# Shaping a minibinder against ribosome-binding factor A

Our target is ribosome-binding factor A from Alphaproteobacteria.

Target sequence: MGKTAGKMPSQRQLRVAEEIRHALVNIFQRGELRDPQLANISVTVSEVRVSPDLKKAIAFVTPFGGGEAEPLITAMGRATPFIRHRLGQELTLKFVPTISFQADHSFDYAERISEVLRSAVSGSKR

Starting binder: NGESEEEKEAEERLSLLERILEAFEKVLSWLKESFRKGELDRKYAIVKREFMSAAKEAEKINELGIKSLKKLLEKLEKLVEKINQ

Computed backbone of the complex, before any changes:
């Protein structure tokens, strides 16, 4: 039974997650990532989750430039040391958590549901 | 084909589906634009969470009766109001 509260993060976890998300957005908007996979697509952080001990964070990201998630995640992995260094400069935290990246598939799912709805409308007009 | 009552229910269902689609796509568009701009504040998080819940219900749209369709539409229309603030 880990140290998690089960269903609700603490206020401190929420505050740290928000700071990390904001810092990551700033880092990406400044265009400092040199990887071609990252330079040619819009990369945004949709959510950050922080462990109860504040030592680990997971950032959920998505490409809006039409790129595939796996190359994006791999490129983010290569950029992680740089990103963590920049986080140390941007955050007010004494300790910068280790950062990992995962794909946010929410928009792909939502687009599929939009197609389901369009089909339902078309089928009902008969 | 069928009874007058069946035709009336089908027409009401179509009306609800069209409104659901319109609201769904409006909220989705707002979320995508907010995401593109990096404007992912508390409002975005709340809207996204509620929207994804509605999307899950909509996945089964063809199994929903009129009452459930009205509830889904209400949920989405509240989100449309929230994004228009």
């Amino acid at each position: 039974m880990g140290k998690t509260a089960g269903k609700m993060p603490s206020q401190r976890q929420l505050r740290v997650a928000e700071e990390i998300r904001h810092a990551l957005v700033n880092i990406f908007q400044r265009g400092e990532l040199r990887d071609p996979q990252l330079a040619n697509i819009s990369v945004t952080v949709s959510e950050v989750r922080v462990s109860p001990d504040l030592k680990k964070a997971i950032a959920f990201v998505t490409p809006f430039g039409g790129g595939e998630a796996e190359p994006l995640i791999t490129a983010m992995g290569r950029a992680t040391p740089f990103i963590r260094h920049r986080l140390g400069q941007e955050l007010t935290l004494k300790f910068v958590p280790t950062i990992s990246f995962q794909a946010d598939h929410s928009f792909d799912y939502a687009e599929r549901i939009s197609e389901v709805l369009r089909s339902a409308v078309s089928g009902s007009k008969r | 084909n069928g009874e007058s009552e069946e035709e009336k229910e089908a027409e009401e269902r179509l009306s609800l589906l069209e409104r659901i689609l319109e609201a769904f796509e409006k909220v989705l568009s707002w979320l995508k634009e907010s995401f593109r701009k990096g404007e992912l504040d508390r409002k975005y998080a709340i809207v996204k969470r509620e929207f994804m819940s509605a999307a899950k219900e909509a996945e089964k749209i063809n199994e929903l009766g009129i009452k459930s369709l009205k509830k889904l539409l209400e949920k989405l229309e509240k989100l449309v109001e929230k994004i228009n603030q």

All structures and outcomes here are computed predictions, so experiments might tell a different story.

## Along helix 1 and its neighbours

We begin with two substitutions in the binder, F35H and L40I. F35, in helix 1, rests on target T44, S46, T62 and F107, while loop residue L40 makes a backbone hydrogen bond to target R21. Predicted binding with the pair holds. Histidine lets go of T62, and isoleucine keeps the hydrogen bond while leaning on R21 and S46, perhaps an even trade. The starting binder remains our working design, which changes only when predicted binding improves.

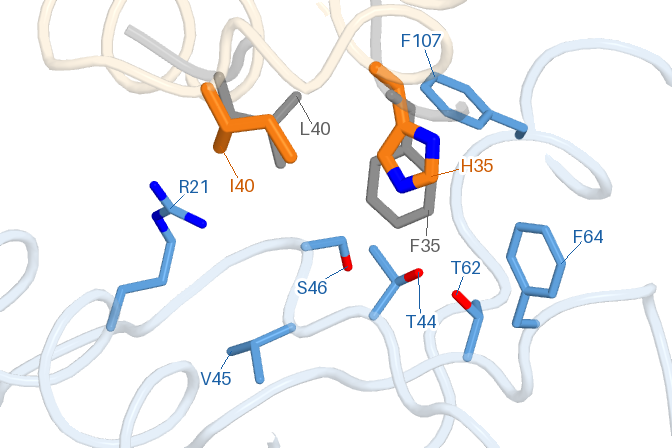
F35H and L40I, with old side chains gray, new ones orange, and target residues including R21, S46, T62 and F107 blue. These views use one predicted model apiece and draw its polar contacts as dashes; a bond that most other predictions lack is treated as absent in the text.

Next come L14F and Y44F. Binder L14 lies against target S124 and K125, and Y44 only grazes target S46 and F107. This variant is expected to bind about as well as the working design. Both phenylalanines keep the same partners, suggesting that the tyrosine's hydroxyl contributes little.

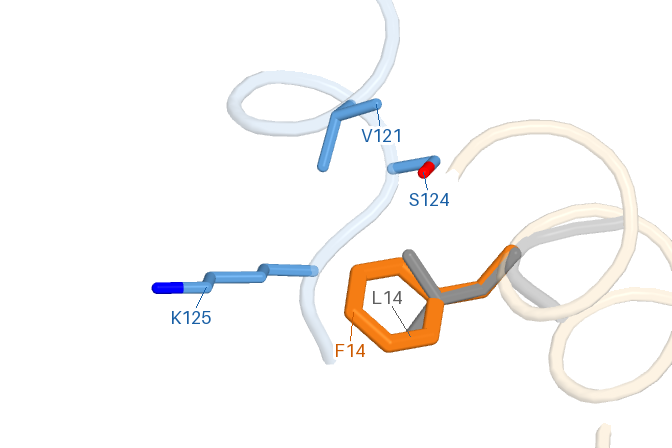
L14F beside target V121, S124 and K125, with the old binder laid onto the new pose.

Over on helix 2, K56R replaces a lysine that brushes target Y109. The computed verdict is unchanged binding. Arginine settles more fully against the ring, apparently to little effect.

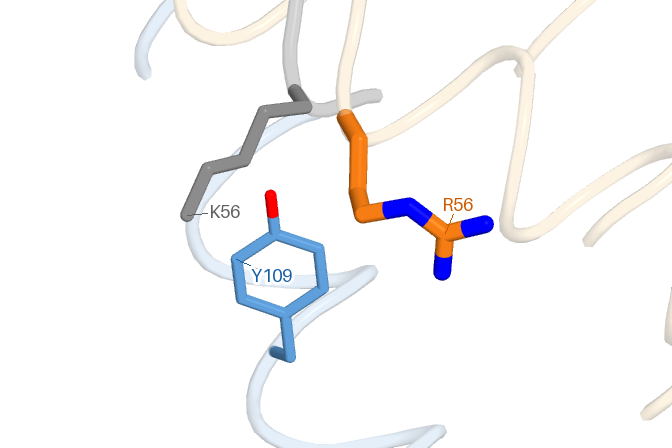
K56R beside target Y109.

Back on helix 1, L17Y replaces a leucine touching target A120. On this prediction, binding would be no different. Tyrosine also reaches target V121 and S124; elsewhere, binder A58 gains target L117 and binder A55 loses target I113. The gains and loss may offset each other.

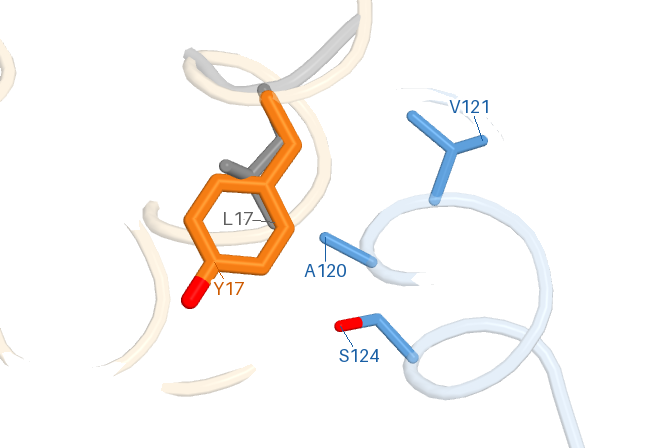
L17Y beside target A120, V121 and S124, with the old binder laid onto the new pose.

Now take F35K with M52F. F35 occupies its patch by target F107, and M52 lies across target S106 and Y109. With these substitutions, modelled binding holds steady. Lysine retains only F107 from that patch but forms a salt bridge to target D104, while F52 touches just Y109. The charge pair may compensate for lost packing.

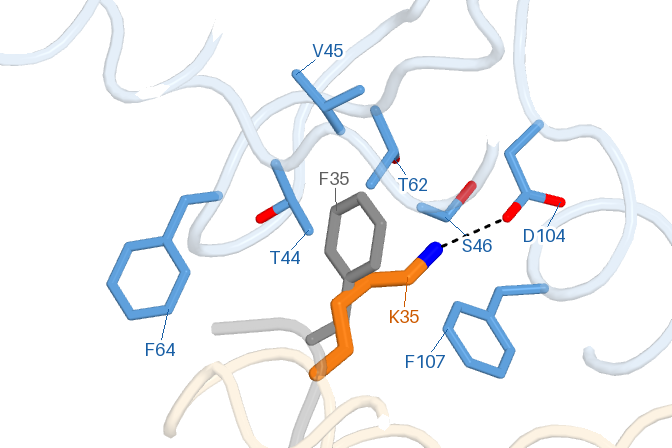
F35K among target T44, S46, T62, D104 and F107.

This step pairs F35H, at the same patch, with D41S, at a loop position with no steady hold on the target. Binding is expected to hold. This time histidine touches target T44, T62 and F107 and hydrogen-bonds to T62, while serine stays unengaged. Position 35 seems tolerant of polar side chains.

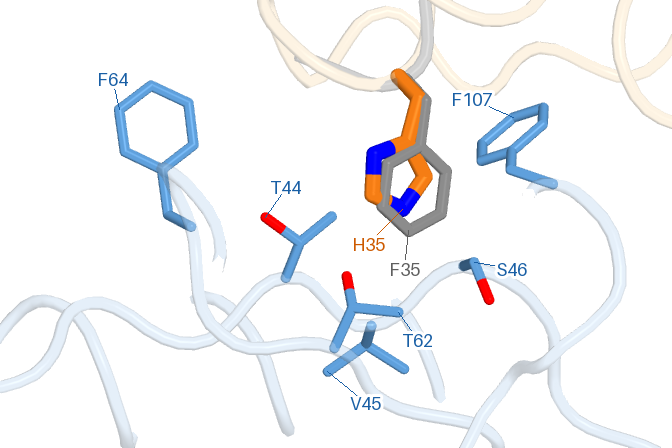
F35H among target T44, S46, T62 and F107.

What about I20V, shortening a side chain that meets target L117? The variant is predicted to bind about as avidly as the working design. Valine still reaches L117, which probably suffices, although binder A55 slips off target I113.

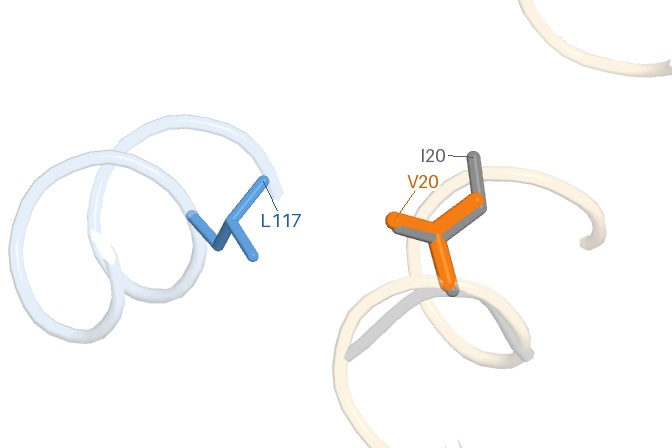
I20V beside target L117, with the old binder laid onto the new pose.

## The face of helix 2

We turn to R42I, where the binder's arginine makes no lasting contact with the target. The predicted verdict is improved binding. Isoleucine nestles against target L14 and E18; binder I46 also picks up target M8, and binder A58 picks up target L117. A compact hydrophobic group plausibly suits the leucine and the glutamate's carbon stem better than a flexible, charged one. R42I joins the working design.

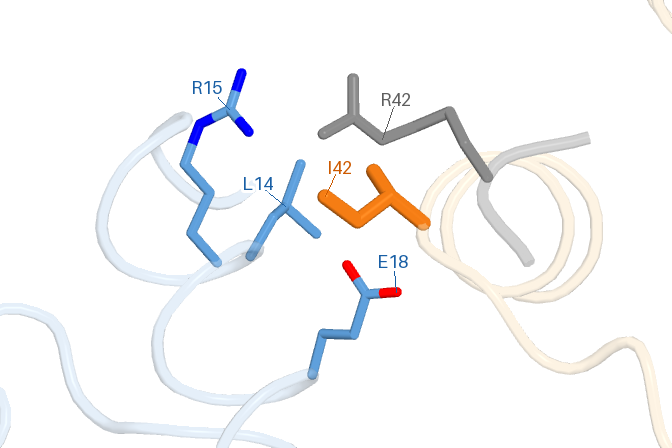
R42I beside target L14, R15 and E18.

Next are L14E and I46W. Binder L14 touches target S124 and K125, while I46 sits on target M8 and the target's own L14. On this prediction, the pair would make binding weaker. Glutamate keeps the old partners, but tryptophan holds only M8. The ring may be too bulky, or the charge unwelcome; this step cannot separate them.

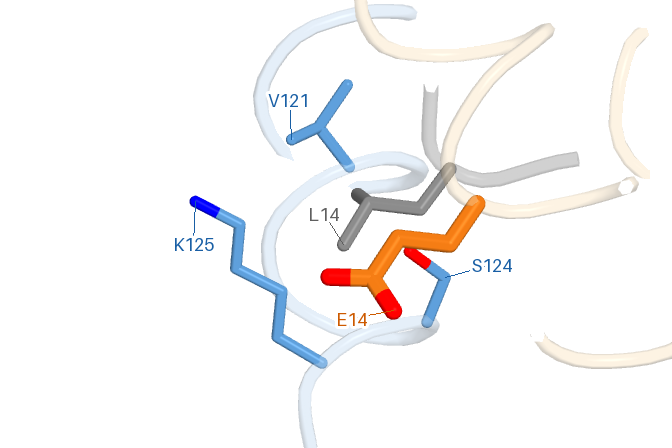
L14E beside target V121, S124 and K125.

I46V, alone, trims that same side chain facing target M8 and L14. With this substitution, computed binding holds steady. Valine gives up M8 and keeps target L14, hinting that the leucine is the more useful partner.

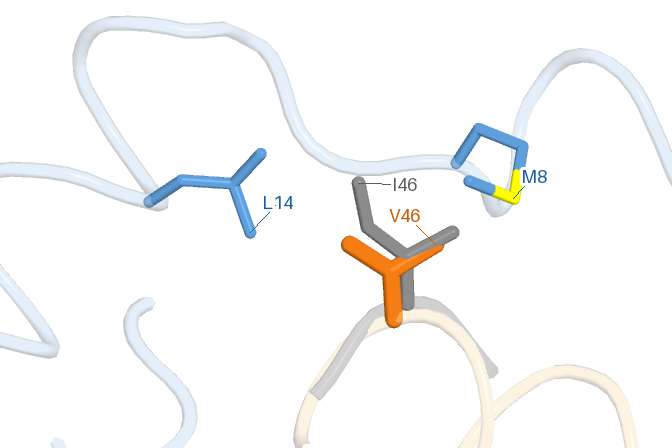
I46V beside target M8 and L14.

Now F35H returns with R49W. F35 currently touches target T44, S46 and F107. Binder R49 rests on target P9 and forms a salt bridge with target E47, but sits near the like charge of target R49. Predicted binding with the pair holds. Histidine keeps its neighbours, and tryptophan spreads along target A5 through P9. Binder K48 gains a hydrogen bond to target S106, but binder I42, A55 and A58 lose target L14, I113 and L117, respectively, possibly cancelling any benefit.

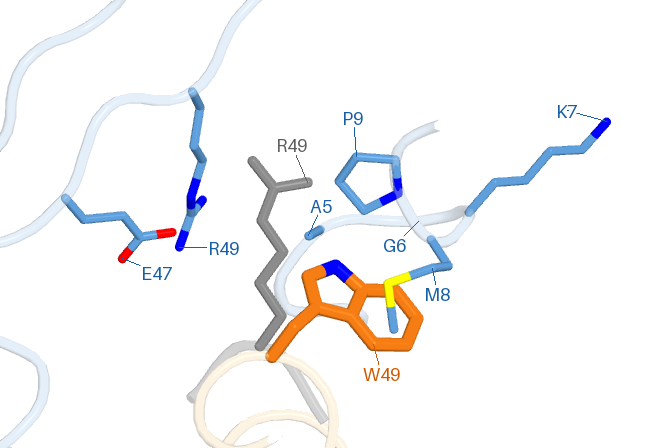
R49W beside target A5 through P9, E47 and R49.

Suppose R49W comes with A45Q instead. The arginine has the same mixed surroundings, and binder A45 has no steady partner. This variant is predicted to bind more avidly than the working design. Glutamine hydrogen-bonds to the backbone of target S46 and lies against E47, while tryptophan rests on target P9. The new bond and relief of charge repulsion may both help, but neither substitution is tested alone. We carry both forward.

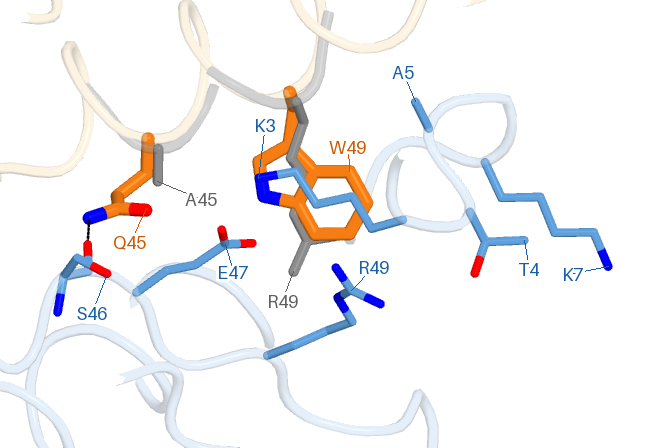
R49W and A45Q with target residues including K7, S46, E47 and R49.

Then come I46M and A55I. I46 contacts target M8 and L14, and A55 contacts target Y109 and I113. The modelled verdict is unchanged binding. Methionine keeps only target L14. I55 adds target A110 just as binder F51 loses it, so packing seems merely redistributed.

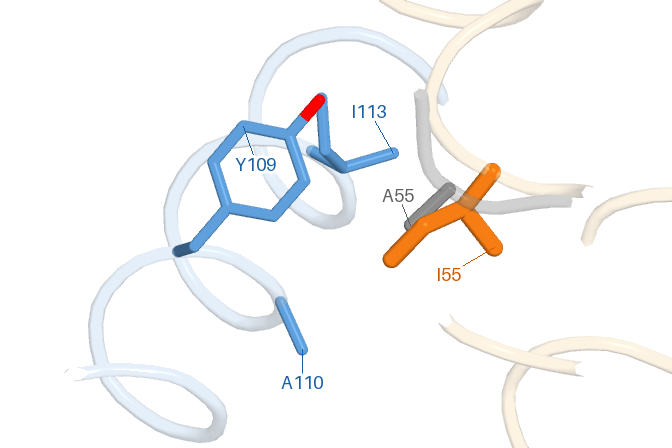
A55I beside target Y109, A110 and I113.

Consider I42E with M52N. Binder I42 leans on target L14, and M52 on target S106 and Y109. On this prediction, binding would be far weaker. Glutamate finds no stable contact, and asparagine scarcely reaches S106. Binder A55 also loses target I113, although K48 gains its bond to S106. Stripping hydrophobic cover from both sites is the likely cause, with each one's share unknown.

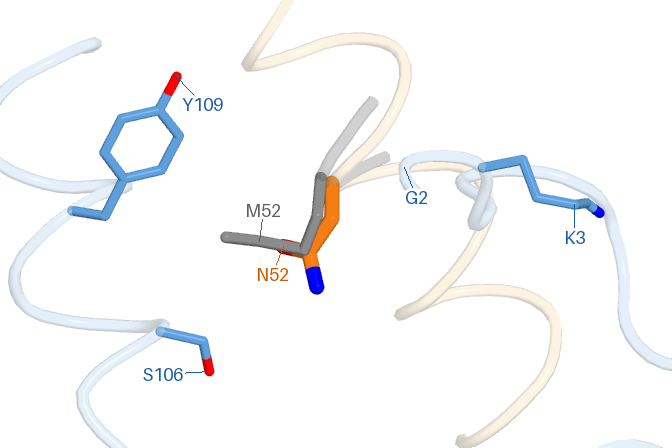
M52N with target G2, K3, S106 and Y109.

## Mid-helix positions and the connecting loop

Now we try F24R and D41G. Binder F24 lies on target I113, S114 and L117, while D41 skims target E18. With this pair, predicted binding improves. Arginine stays against I113 and hydrogen-bonds to S114 and the backbone of target A110; glycine only brushes target E18 and R21. Binder K48 bonds to target S106, and binder L21 loses target V121. Arginine's long stem and polar tip may suit this mixed surface, though glycine could also ease the loop. Both enter the working design.

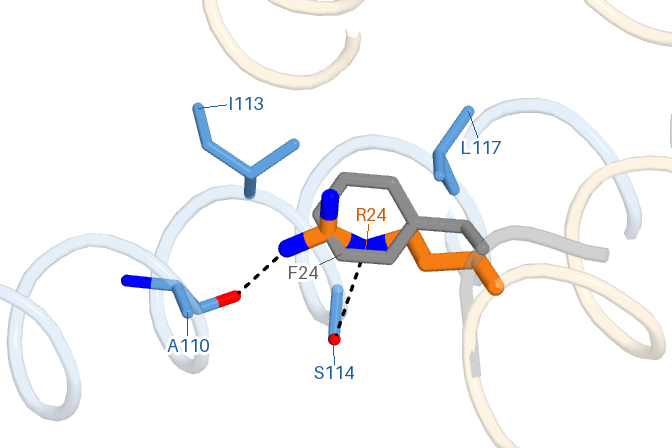
F24R beside target A110, I113, S114 and L117.

Next are G41S and E50P. Binder G41 lightly touches target E18 and R21, and E50 grazes target M8. Binding with the pair is predicted to worsen greatly. Serine keeps those faint contacts, proline has no steady partner, and binder E18 and L21 lose target V121 and L117, respectively. Proline lacks the backbone hydrogen a helix needs, and serine at 41 is tolerated in an earlier step, so a disturbed helix 2 is the likelier, though unproven, explanation. We keep neither.

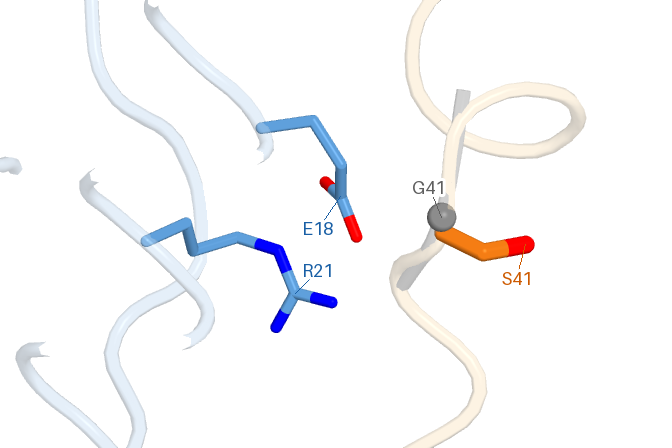
G41S beside target E18 and R21.

## The interface as a whole

The best design carries F24R, D41G, R42I, A45Q and R49W, and is predicted to bind far better than the start, with a confidently modelled interface.

Final binder: NGESEEEKEAEERLSLLERILEAREKVLSWLKESFRKGELGIKYQIVKWEFMSAAKEAEKINELGIKSLKKLLEKLEKLVEKINQ

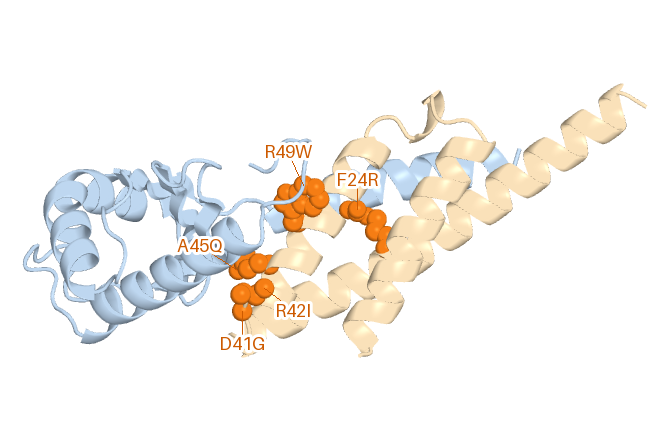
The final complex, with the target pale blue, the binder pale orange, and side chains that differ from the start as orange spheres.

So what does this target want? Along its helix from S106 to K125, the predictions favor a largely hydrophobic face, supplied by binder L14, L17, I20, L21, L28, L31, F51, M52 and A55. Binder E25, K32 and K48 add salt bridges to target R118, E111 and D104, respectively, though those positions go untested.

The clearest preference is for a hydrophobic side chain at binder 42, near target L14 and E18. The predictions also favor two pairings: a hydrogen-bonding glutamine at 45 with an uncharged aromatic at 49, and arginine at 24 with glycine at 41. Binder positions 17, 20, 35 and 56 tolerate the alternatives tried, and 46 accepts modest hydrophobic side chains.

Our cautions all come from paired substitutions. The predictions disfavor polar replacements at binder 42 and 52 together, glutamate at 14 with tryptophan at 46, and, most plausibly, proline within helix 2.